A minibinder against ribosomal RNA small subunit methyltransferase B

The starting design was an 82-residue helical minibinder modelled against a largely helical piece of ribosomal RNA small subunit methyltransferase B from Enterobacterales. All structures and binding outcomes described here were computed, and none was measured.

Target sequence: MKNNYNLRSIAAQTIGQVLDQGQSLSTLLPALNNKISDKDRALLQELCFGTLRVLPQLEWCIQQLMAKPMVGKQRTLHYLLMVGMYQLLYTRIPAHAAWRKRSMARWR

Starting binder sequence: MSMKEIIKLFKRFIKAFLKNLKKINPEEAREVLRIIKEQFKDSGFDDFFDDYDFDDDLDDLDDDEDEEVNDVAYSLARDLAA

Modelled complex:
Amino acid sequence: MKNNYNLRSIAAQTIGQVLDQGQSLSTLLPALNNKISDKDRALLQELCFGTLRVLPQLEWCIQQLMAKPMVGKQRTLHYLLMVGMYQLLYTRIPAHAAWRKRSMARWR
Amino acid sequence: MSMKEIIKLFKRFIKAFLKNLKKINPEEAREVLRIIKEQFKDSGFDDFFDDYDFDDDLDDLDDDEDEEVNDVAYSLARDLAA
């Protein structure tokens, strides 16, 4: 069984360490390599770097829906929702746009 | 994608996430719903979740084209509940 993955939870916790604790992805991601499978490492890096790259947009979206910041254990849930939105926004293209899957070109 | 479309997608994503989480781990889903409802309570979208009935929820937010929303929501729900 391969369903023991906490990959998106790991991404959310890692992002929280960057944003809330001032740590660096270049330190955190290599430390995680022994805890995740080889084929999930690329997705973890994409989720972490991608979410941070578009962070202001994701935070703005959450703030339109939520009046109060999430705190404590809720911070991991907060970042988990951002990771999910990153996947939807970054890896999805409007219906008229073509994905160039072989070239990895992402049209927006 | 306009900011309005992004927010609409986010609302649909949150509903799909809670729906899938309820299927996997109902106790976790209740706690997450409680947290989300508290965060939305004073927002301009608080009625979006005021009528959400955990036991009465149906598929009306997933009948559009967004199977990818449901797939991502399922993946997150499974990861959280694990």
């Amino acid at each position: 069984m391969k369903n023991n993955y906490n990959l998106r939870s790991i991404a959310a916790q890692t992002i929280g360490q960057v944003l809330d604790q001032g740590q660096s992805l270049s330190t955190l991601l290599p430390a995680l390599n022994n805890k995740i499978s080889d084929k999930d490492r690329a997705l973890l890096q994409e989720l972490c770097f991608g979410t941070l790259r578009v962070l202001p947009q994701l935070e703005w979206c959450i703030q339109q829906l939520m009046a109060k910041p999430m705190v404590g254990k809720q911070r991991t849930l907060h970042y988990l929702l951002m990771v999910g939105m990153y996947q939807l926004l970054y890896t999805r293209i409007p219906a008229h746009a073509a994905w160039r899957k072989r070239s990895m070109a992402r049209w927006r | 994608m306009s900011m309005k479309e992004i927010i609409k997608l986010f609302k649909r994503f949150i509903k799909a996430f809670l729906k899938n989480l309820k299927k996997i781990n109902p106790e976790e889903a209740r706690e997450v719903l409680r947290i989300i409802k508290e965060q939305f309570k004073d927002s301009g979208f608080d009625d979006f979740f005021d009528d959400y009935d955990f036991d009465d929820d149906l598929d009306d937010l997933d009948d559009d084209e967004d199977e990818e929303v449901n797939d991502v929501a399922y993946s997150l729900a499974r990861d959280l509940a694990a």

The binder's first helix laid Phe10, Phe13 and Phe17 on a hydrophobic target surface that included Leu65, Leu81, Met85 and Leu88. Its second helix and the following loop met the target loop around Ala67, while its fourth helix ran from target Arg92 past Leu80 to Arg8. Each step edited the baseline, meaning the best binder so far, and was compared with it.

Step 1 changed isoleucine 6 to arginine, phenylalanine 40 to tryptophan and leucine 76 to arginine. The old residues touched target Cys61 and Leu89, Leu65 and Met66, and Arg8 and Leu80, respectively. Introducing these edits brought a large decline in predicted binding, and the baseline stayed. The variant could not be placed with confidence. Two charges on largely hydrophobic sites, one beside a target arginine, were plausible causes.

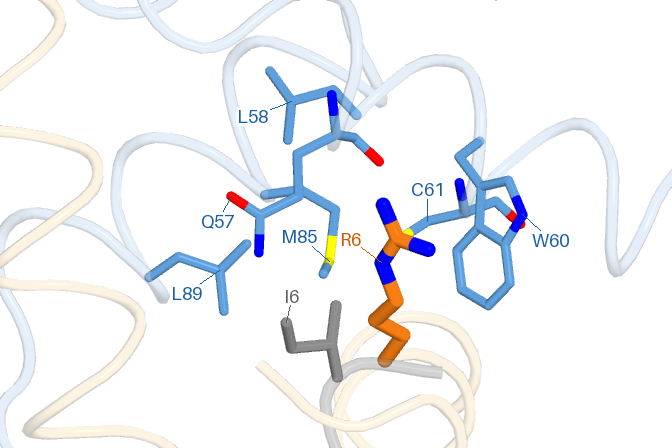
Isoleucine 6 to arginine, overlaid on the earlier pose near target Trp60, Cys61 and Leu89, with the old side chain gray, the new one orange and target residues blue. In every panel, a dashed line is a polar contact in that particular model; the discussion ignores those that don't recur across predictions.

Step 2 changed isoleucine 36 to tyrosine, phenylalanine 45 to tyrosine and leucine 76 to methionine. Ile36 had no steady partner, Phe45 lay on target Gln64 and Leu65, and Leu76 on target Arg8 and Leu80. For this variant, predicted binding strength shrank, so it was dropped. Tyr36 reached target Met66, Met70 and Leu81, Tyr45 kept the old contacts, and Met76 held only target Leu80. Binder Phe17 lost target Leu81, perhaps displaced by the new ring at 36.

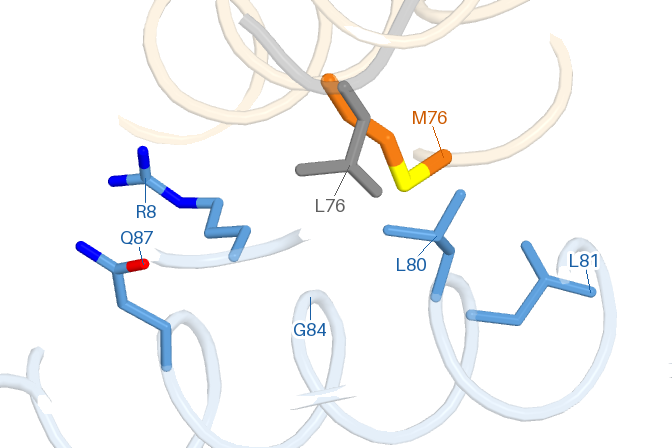
Leucine 76 to methionine, with target Arg8, Leu80 and Gly84.

Step 3 changed phenylalanine 13 to tryptophan, isoleucine 35 to leucine and aspartate 79 to leucine. Phe13 covered target Leu81, Gly84, Met85 and Leu88, Ile35 touched target Gln74, and Asp79 hydrogen-bonded to the target's Arg8 backbone. With these edits, modelled binding weakened sharply, and they were discarded. No reliable pose emerged. Tryptophan may have been too bulky for its site, and leucine could not make aspartate's side-chain hydrogen bonds.

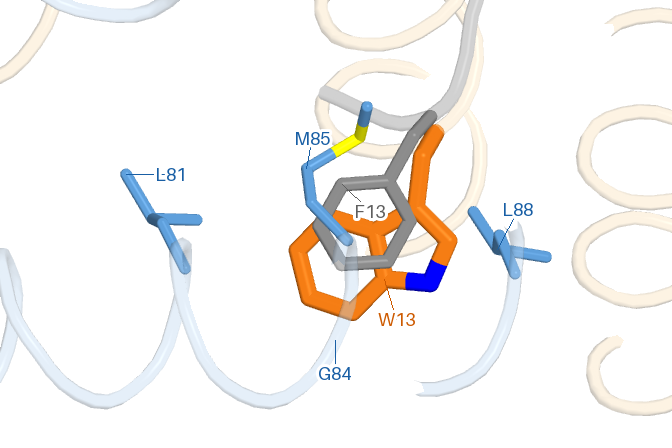
Phenylalanine 13 to tryptophan, overlaid on the earlier pose by target Leu81, Gly84, Met85 and Leu88.

Step 4 changed isoleucine 7 to arginine, phenylalanine 40 to isoleucine and aspartate 42 to leucine. Ile7 rested on target Gln64 and Phe40 on target Leu65 and Met66, while Asp42 had no regular contact. Introducing the three gave a decline in predicted binding, leaving the baseline in place. The pose was too uncertain to explain the loss, though isoleucine may have covered the nonpolar patch less well than a ring.

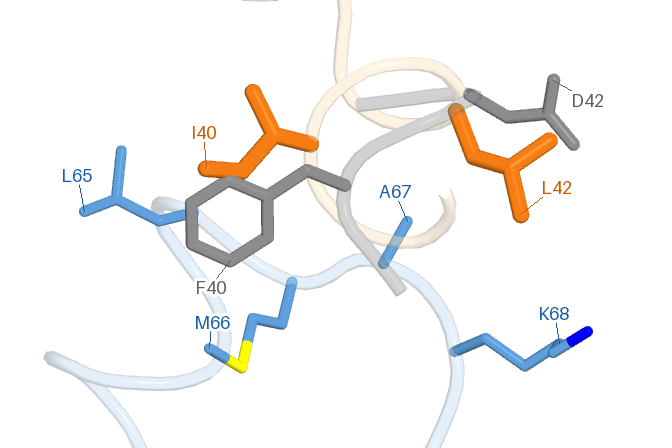
Phenylalanine 40 to isoleucine and aspartate 42 to leucine, beside target Leu65 through Lys68.

Step 5 changed glutamine 39 to tyrosine, phenylalanine 45 to aspartate and glutamate 68 to phenylalanine. Gln39 lay along target Met66, Lys68 and Met70, with hydrogen bonds to Ala67 and Gln74. Phe45 touched target Gln64 and Leu65, and Glu68 formed a salt bridge with target Arg92. For this variant, predicted binding strength grew, and it became the baseline. Tyr39 made backbone hydrogen bonds with target Ala67 and Lys68 and packed against Pro69 and Met70. Phe68 covered target Gln87, Leu88 and Arg92, while Asp45 made no steady contact. The two new rings probably buried enough surface to outweigh the lost ring and salt bridge.

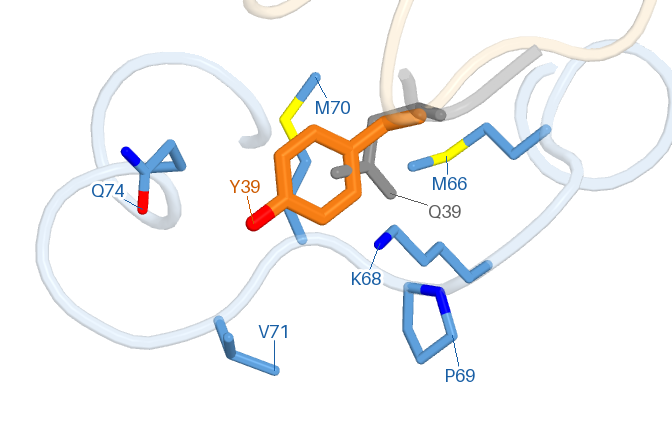
Glutamine 39 to tyrosine, with target Lys68, Pro69, Met70 and Gln74.

Step 6 changed aspartate 42 to lysine, glutamate 67 to proline and serine 75 to asparagine. Only Ser75 had a steady partner, hydrogen-bonding to target Arg8. With these edits, computed binding improved, and all three were carried forward. Asn75 rested on that arginine without the hydrogen bond, and the other two stayed clear of the target. The contacts did not explain the gain, although proline often suits the start of a helix, where Pro67 sat.

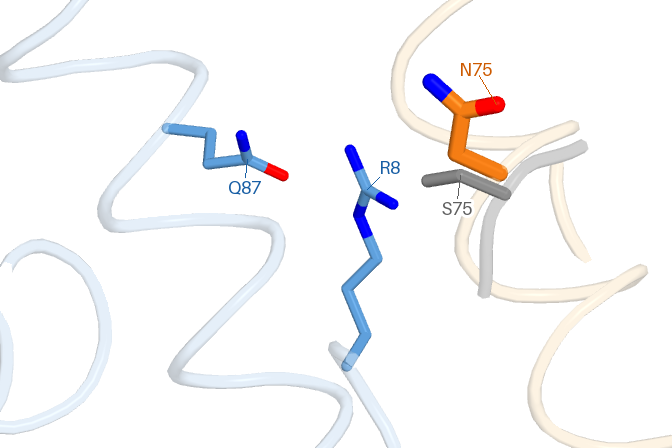
Serine 75 to asparagine, near target Arg8 and Gln87.

Step 7 changed leucine 9 to isoleucine, serine 43 to glycine and aspartate 51 to lysine. Leu9 only grazed target Leu88 and Leu89, and the two loop residues had no lasting contact. Introducing them produced no real shift in predicted binding, so the baseline stood. Ile9 brushed target Leu88 and the others remained free, suggesting that these positions contributed little.

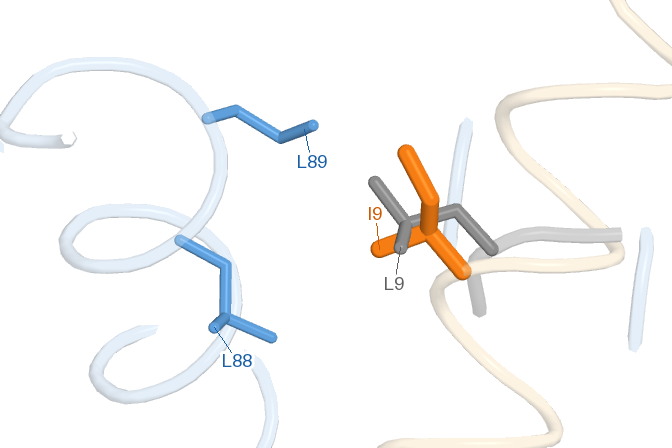
Leucine 9 to isoleucine, near target Leu88 and Leu89.

Step 8 changed phenylalanine 10 to leucine, glutamate 28 to leucine and leucine 76 to valine. Phe10 sat among target Cys61, Ile62, Leu65 and Met85, Glu28 had no partner, and Leu76 touched target Arg8, Leu80 and Gly84. For this variant, predicted binding strength persisted at about the same level, and the edits were not kept. Leu10 met target Cys61, Met85 and Leu89, Val76 kept target Leu80, and Leu28 made no contact. Smaller hydrophobic residues apparently sufficed at 10 and 76 in this combination.

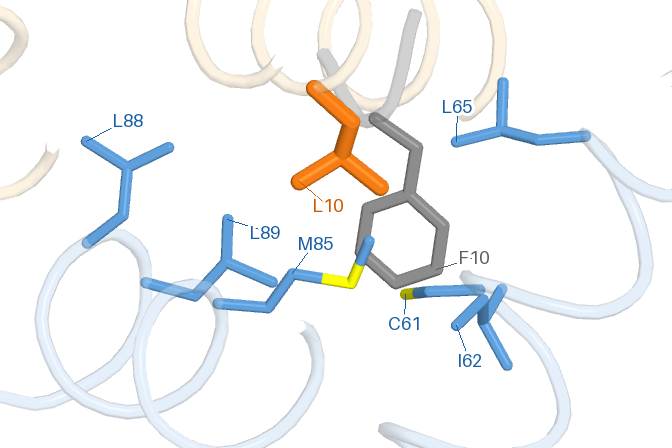
Phenylalanine 10 to leucine, among target Cys61, Ile62, Leu65, Met85 and Leu89.

Step 9 changed glutamate 38 to lysine, phenylalanine 68 to tyrosine and leucine 76 to asparagine. Glu38 formed a salt bridge with target Lys68, Phe68 lay on target Leu88 and Arg92, and Leu76 on target Arg8, Leu80 and Gly84. With these edits, modelled binding weakened greatly, and the baseline was retained. There was no trustworthy pose. Either the charge reversal or a polar amide on a hydrophobic site could have been responsible.

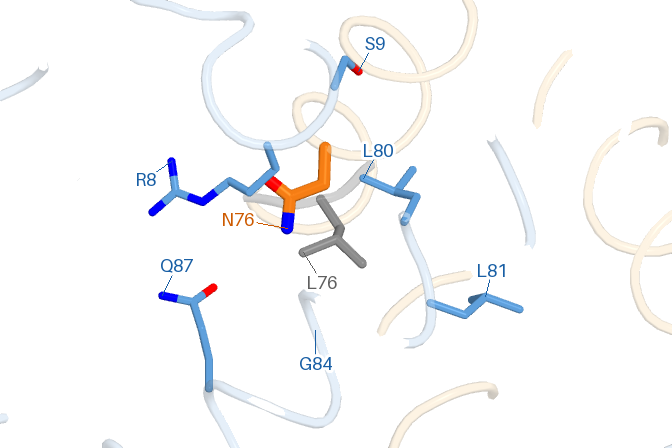
Leucine 76 to asparagine, overlaid on the earlier pose near target Arg8, Leu80 and Gly84.

Step 10 changed phenylalanine 10 to methionine, aspartate 50 to glutamate and leucine 76 to asparagine. Phe10 and Leu76 had the contacts given in step 8, and Asp50 had none. Introducing these edits caused a steep decline in predicted binding, and they were dropped. The pose shifted, Met10 settled on target Leu65, Leu81 and Met85, Glu50 stayed free, and Asn76 lost steady contact. A second large loss with Asn76 suggested that this position needed a nonpolar side chain.

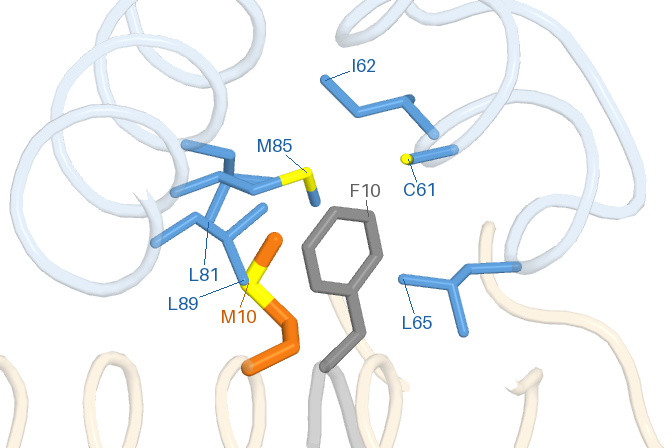
Phenylalanine 10 to methionine, with target Leu65, Leu81 and Met85.

Step 11 changed phenylalanine 13 to leucine, phenylalanine 68 to tyrosine and leucine 80 to methionine. Phe13 touched target Gly84 and Leu88, Phe68 target Leu88 and Arg92, and binder Leu80 the target's own Leu80. For this variant, expected binding strength remained about level, and the baseline stayed. Leu13 added target Met85 and Met80 added target Leu77, while Tyr68 kept only target Arg92. These conservative swaps seemed to preserve the hydrophobic packing overall.

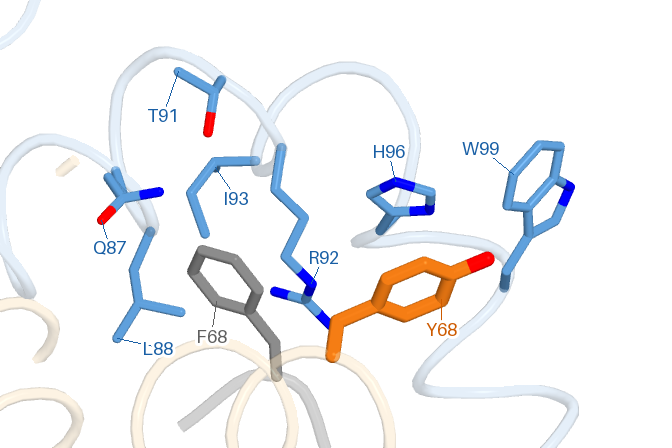
Phenylalanine 68 to tyrosine, near target Gln87, Leu88, Arg92 and Ile93.

Step 12 changed lysine 41 to arginine, valine 72 to arginine and leucine 80 to proline. Lys41 hydrogen-bonded to the target backbone at Gln64 and Leu65, Val72 sat on target Gly84, Gln87 and Leu88, and Leu80 touched target Leu80. With these edits, predicted binding weakened severely, so none was kept. The model gave no dependable pose. Arginine probably fitted the valine's site poorly, and proline may have disrupted the end of the fourth helix.

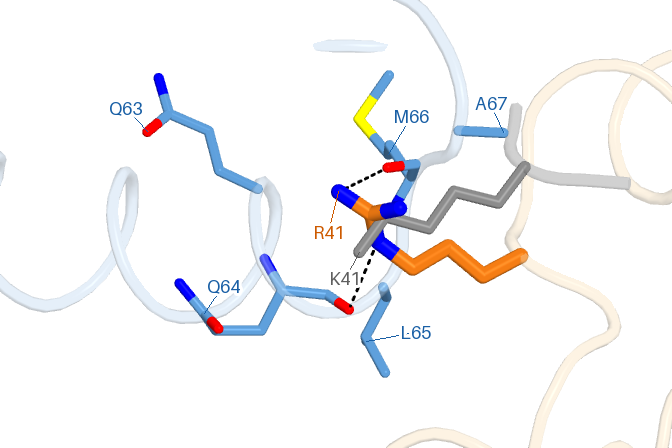
Lysine 41 to arginine, beside target Gln64 through Ala67.

Step 13 changed leucine 76 to isoleucine, aspartate 79 to leucine and alanine 82 to glutamine. Leu76 lay on target Arg8, Leu80 and Gly84, and Ala82 skimmed target Lys2 and Asn6. Asp79 made a salt bridge with target Arg8 and hydrogen bonds along Leu7 to Ser9. Introducing these edits led to a decline in predicted binding, and the baseline held. Ile76 packed on target Leu80, Val83 and Gly84, and Gln82 remained peripheral. Leu79 touched target Arg8 and Leu80 but made none of the polar bonds, the likeliest source of the loss.

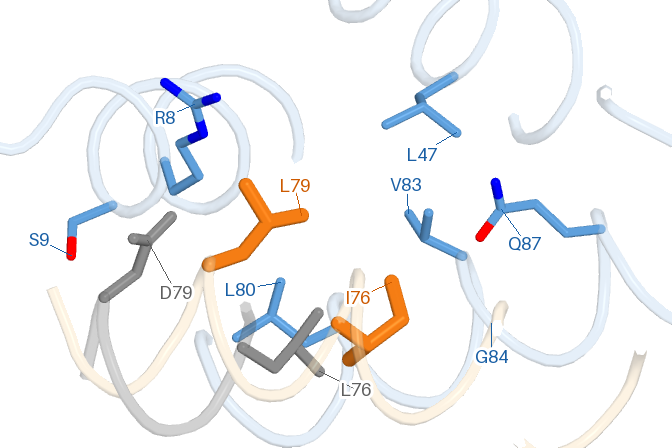
Aspartate 79 to leucine and leucine 76 to isoleucine, with target Arg8, Ser9, Leu80 and Val83.

Step 14 changed glutamate 38 to lysine, phenylalanine 68 to tyrosine and valine 72 to isoleucine. Glu38 paired with target Lys68, Phe68 lay on target Leu88 and Arg92, and Val72 on target Gly84, Gln87 and Leu88. For this variant, predicted binding strength grew, making it the new baseline. Tyr68 hydrogen-bonded to the target backbone at Gln87 and Leu88 and packed on Leu88 and Ile93. Ile72 touched target Gln87 and Leu88, and Lys38 made only a glancing contact. Tyr68 had made no such bonds in step 11, so the gain may have depended on the combination. Lys38 and Tyr68 had also appeared in step 9, which pointed to Asn76 as the problem there.

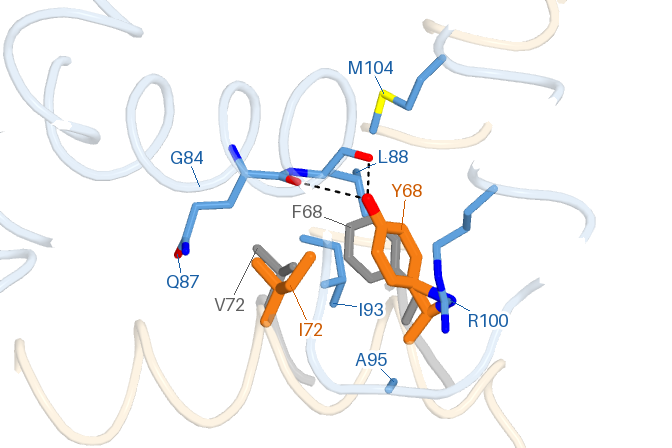
Phenylalanine 68 to tyrosine and valine 72 to isoleucine, with target Gln87, Leu88 and Ile93.

Step 15 changed lysine 41 to leucine, proline 67 to leucine and leucine 76 to arginine. Lys41 ran along target Gln64 to Ala67, Pro67 had no partner, and Leu76 touched target Arg8, Leu80 and Gly84. With these edits, computed binding weakened drastically, and they were set aside. As in step 1, a variant carrying Arg76 had no convincing pose, consistent with that site disfavoring a positive charge.

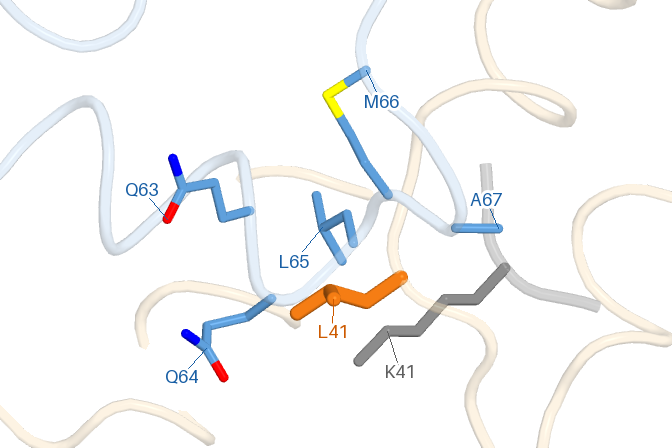
Lysine 41 to leucine, overlaid on the earlier pose beside target Gln64 through Ala67.

Step 16 changed phenylalanine 17 to arginine, aspartate 79 to glutamate and leucine 80 to phenylalanine. Phe17 touched target Leu81, Asp79 held its network at target Leu7 to Ser9, and Leu80 met target Leu80. Introducing them gave a large decline in predicted binding, and the baseline stayed. The pose was again unresolved. A charge facing target Leu81 was a likely cost, and the longer glutamate may have missed aspartate's hydrogen bonds.

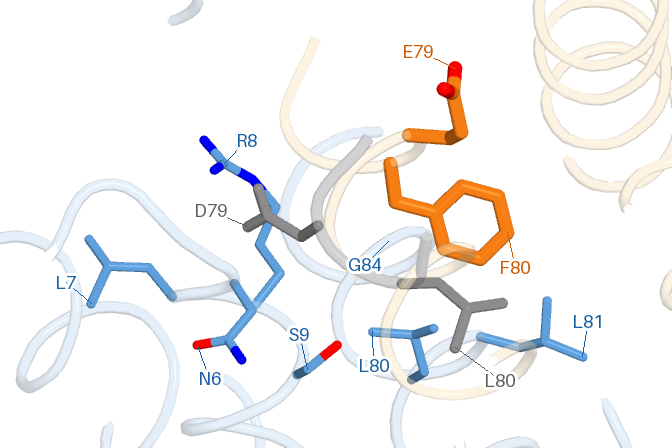
Aspartate 79 to glutamate and leucine 80 to phenylalanine, overlaid on the earlier pose near target Leu7, Arg8, Ser9 and Leu80.

Step 17 changed phenylalanine 13 to isoleucine, phenylalanine 40 to tyrosine and tyrosine 68 to valine. Phe13 touched target Gly84 and Leu88, Phe40 target Leu65 and Met66, and Tyr68 bonded to the target's Gln87 and Leu88 backbone. For this variant, predicted binding strength shrank, and it was not kept. Ile13 exchanged target Leu88 for Met85, Tyr40 kept only target Leu65, and Val68 only reached target Arg92. Reduced coverage of target Leu88 and the missing hydrogen bonds may both have mattered.

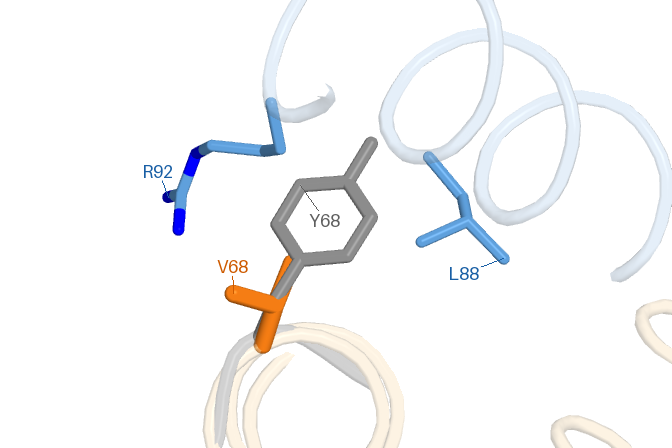
Tyrosine 68 to valine, with the old binder overlaid on the new pose near target Leu88 and Arg92.

Step 18 changed isoleucine 6 to leucine, phenylalanine 17 to tyrosine and isoleucine 35 to leucine. Ile6 touched target Trp107, Phe17 target Leu81, and Ile35 target Met70, Gln74 and Leu77. With these edits, modelled binding weakened, and the baseline remained. Leu6 moved to target Cys61 and Leu89, Tyr17 stayed on target Leu81, and Leu35 lost target Met70. Binder Asp79 also lost its bond to target Ser9, so several small packing changes may have added up.

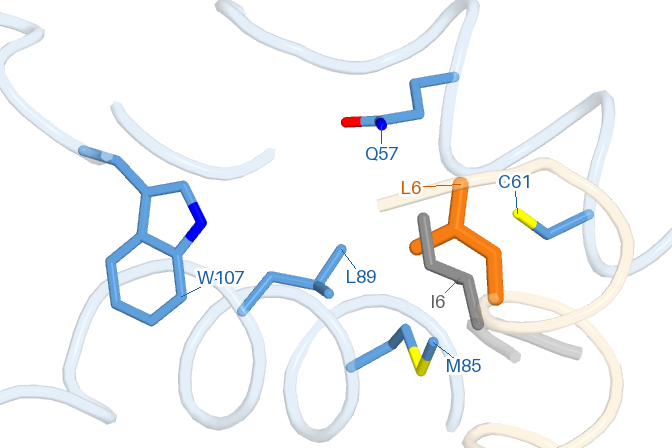
Isoleucine 6 to leucine, with target Cys61, Leu89 and Trp107.

The best design was the step 14 baseline, which combined the edits of steps 5, 6 and 14. It had a confidently modelled interface and far better predicted binding than the start.

Final binder sequence: MSMKEIIKLFKRFIKAFLKNLKKINPEEAREVLRIIKKYFKKSGDDDFFDDYDFDDDLDDLDDDEDPYVNDIAYNLARDLAA

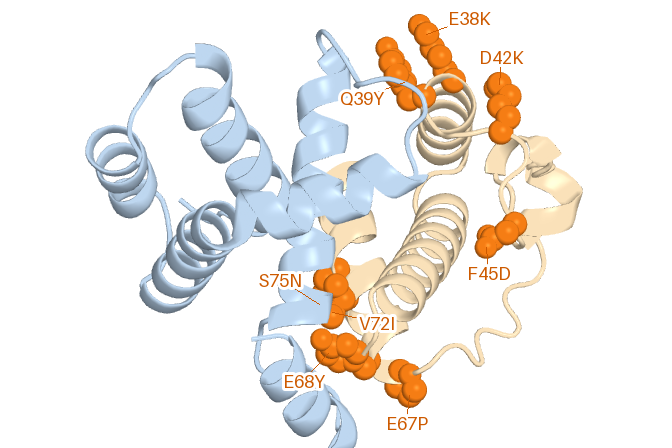
The final complex, with the target pale blue, the binder pale orange and side chains that differ from the start shown as orange spheres.

The predictions favored a hydrophobic core with polar anchors at its edges, though edits always came in groups and no single effect was isolated. Binder positions 10, 13 and 17 suited phenylalanine against target Leu65, Leu81, Met85 and Leu88, with leucine tolerated at 10 or 13. Nonpolar residues suited binder positions 6, 35, 72, 76 and 80, and every variant that replaced Phe40 lost ground. At the edges, the models favored binder Tyr39 and Lys41 along the target's Gln64 to Met70 stretch, Tyr68 at the target's Gln87 and Leu88 backbone, and Asp79 at target Arg8. They argued against arginine on the hydrophobic face, asparagine at 76, tryptophan at 13 or 40, proline at 80 and replacing Asp79.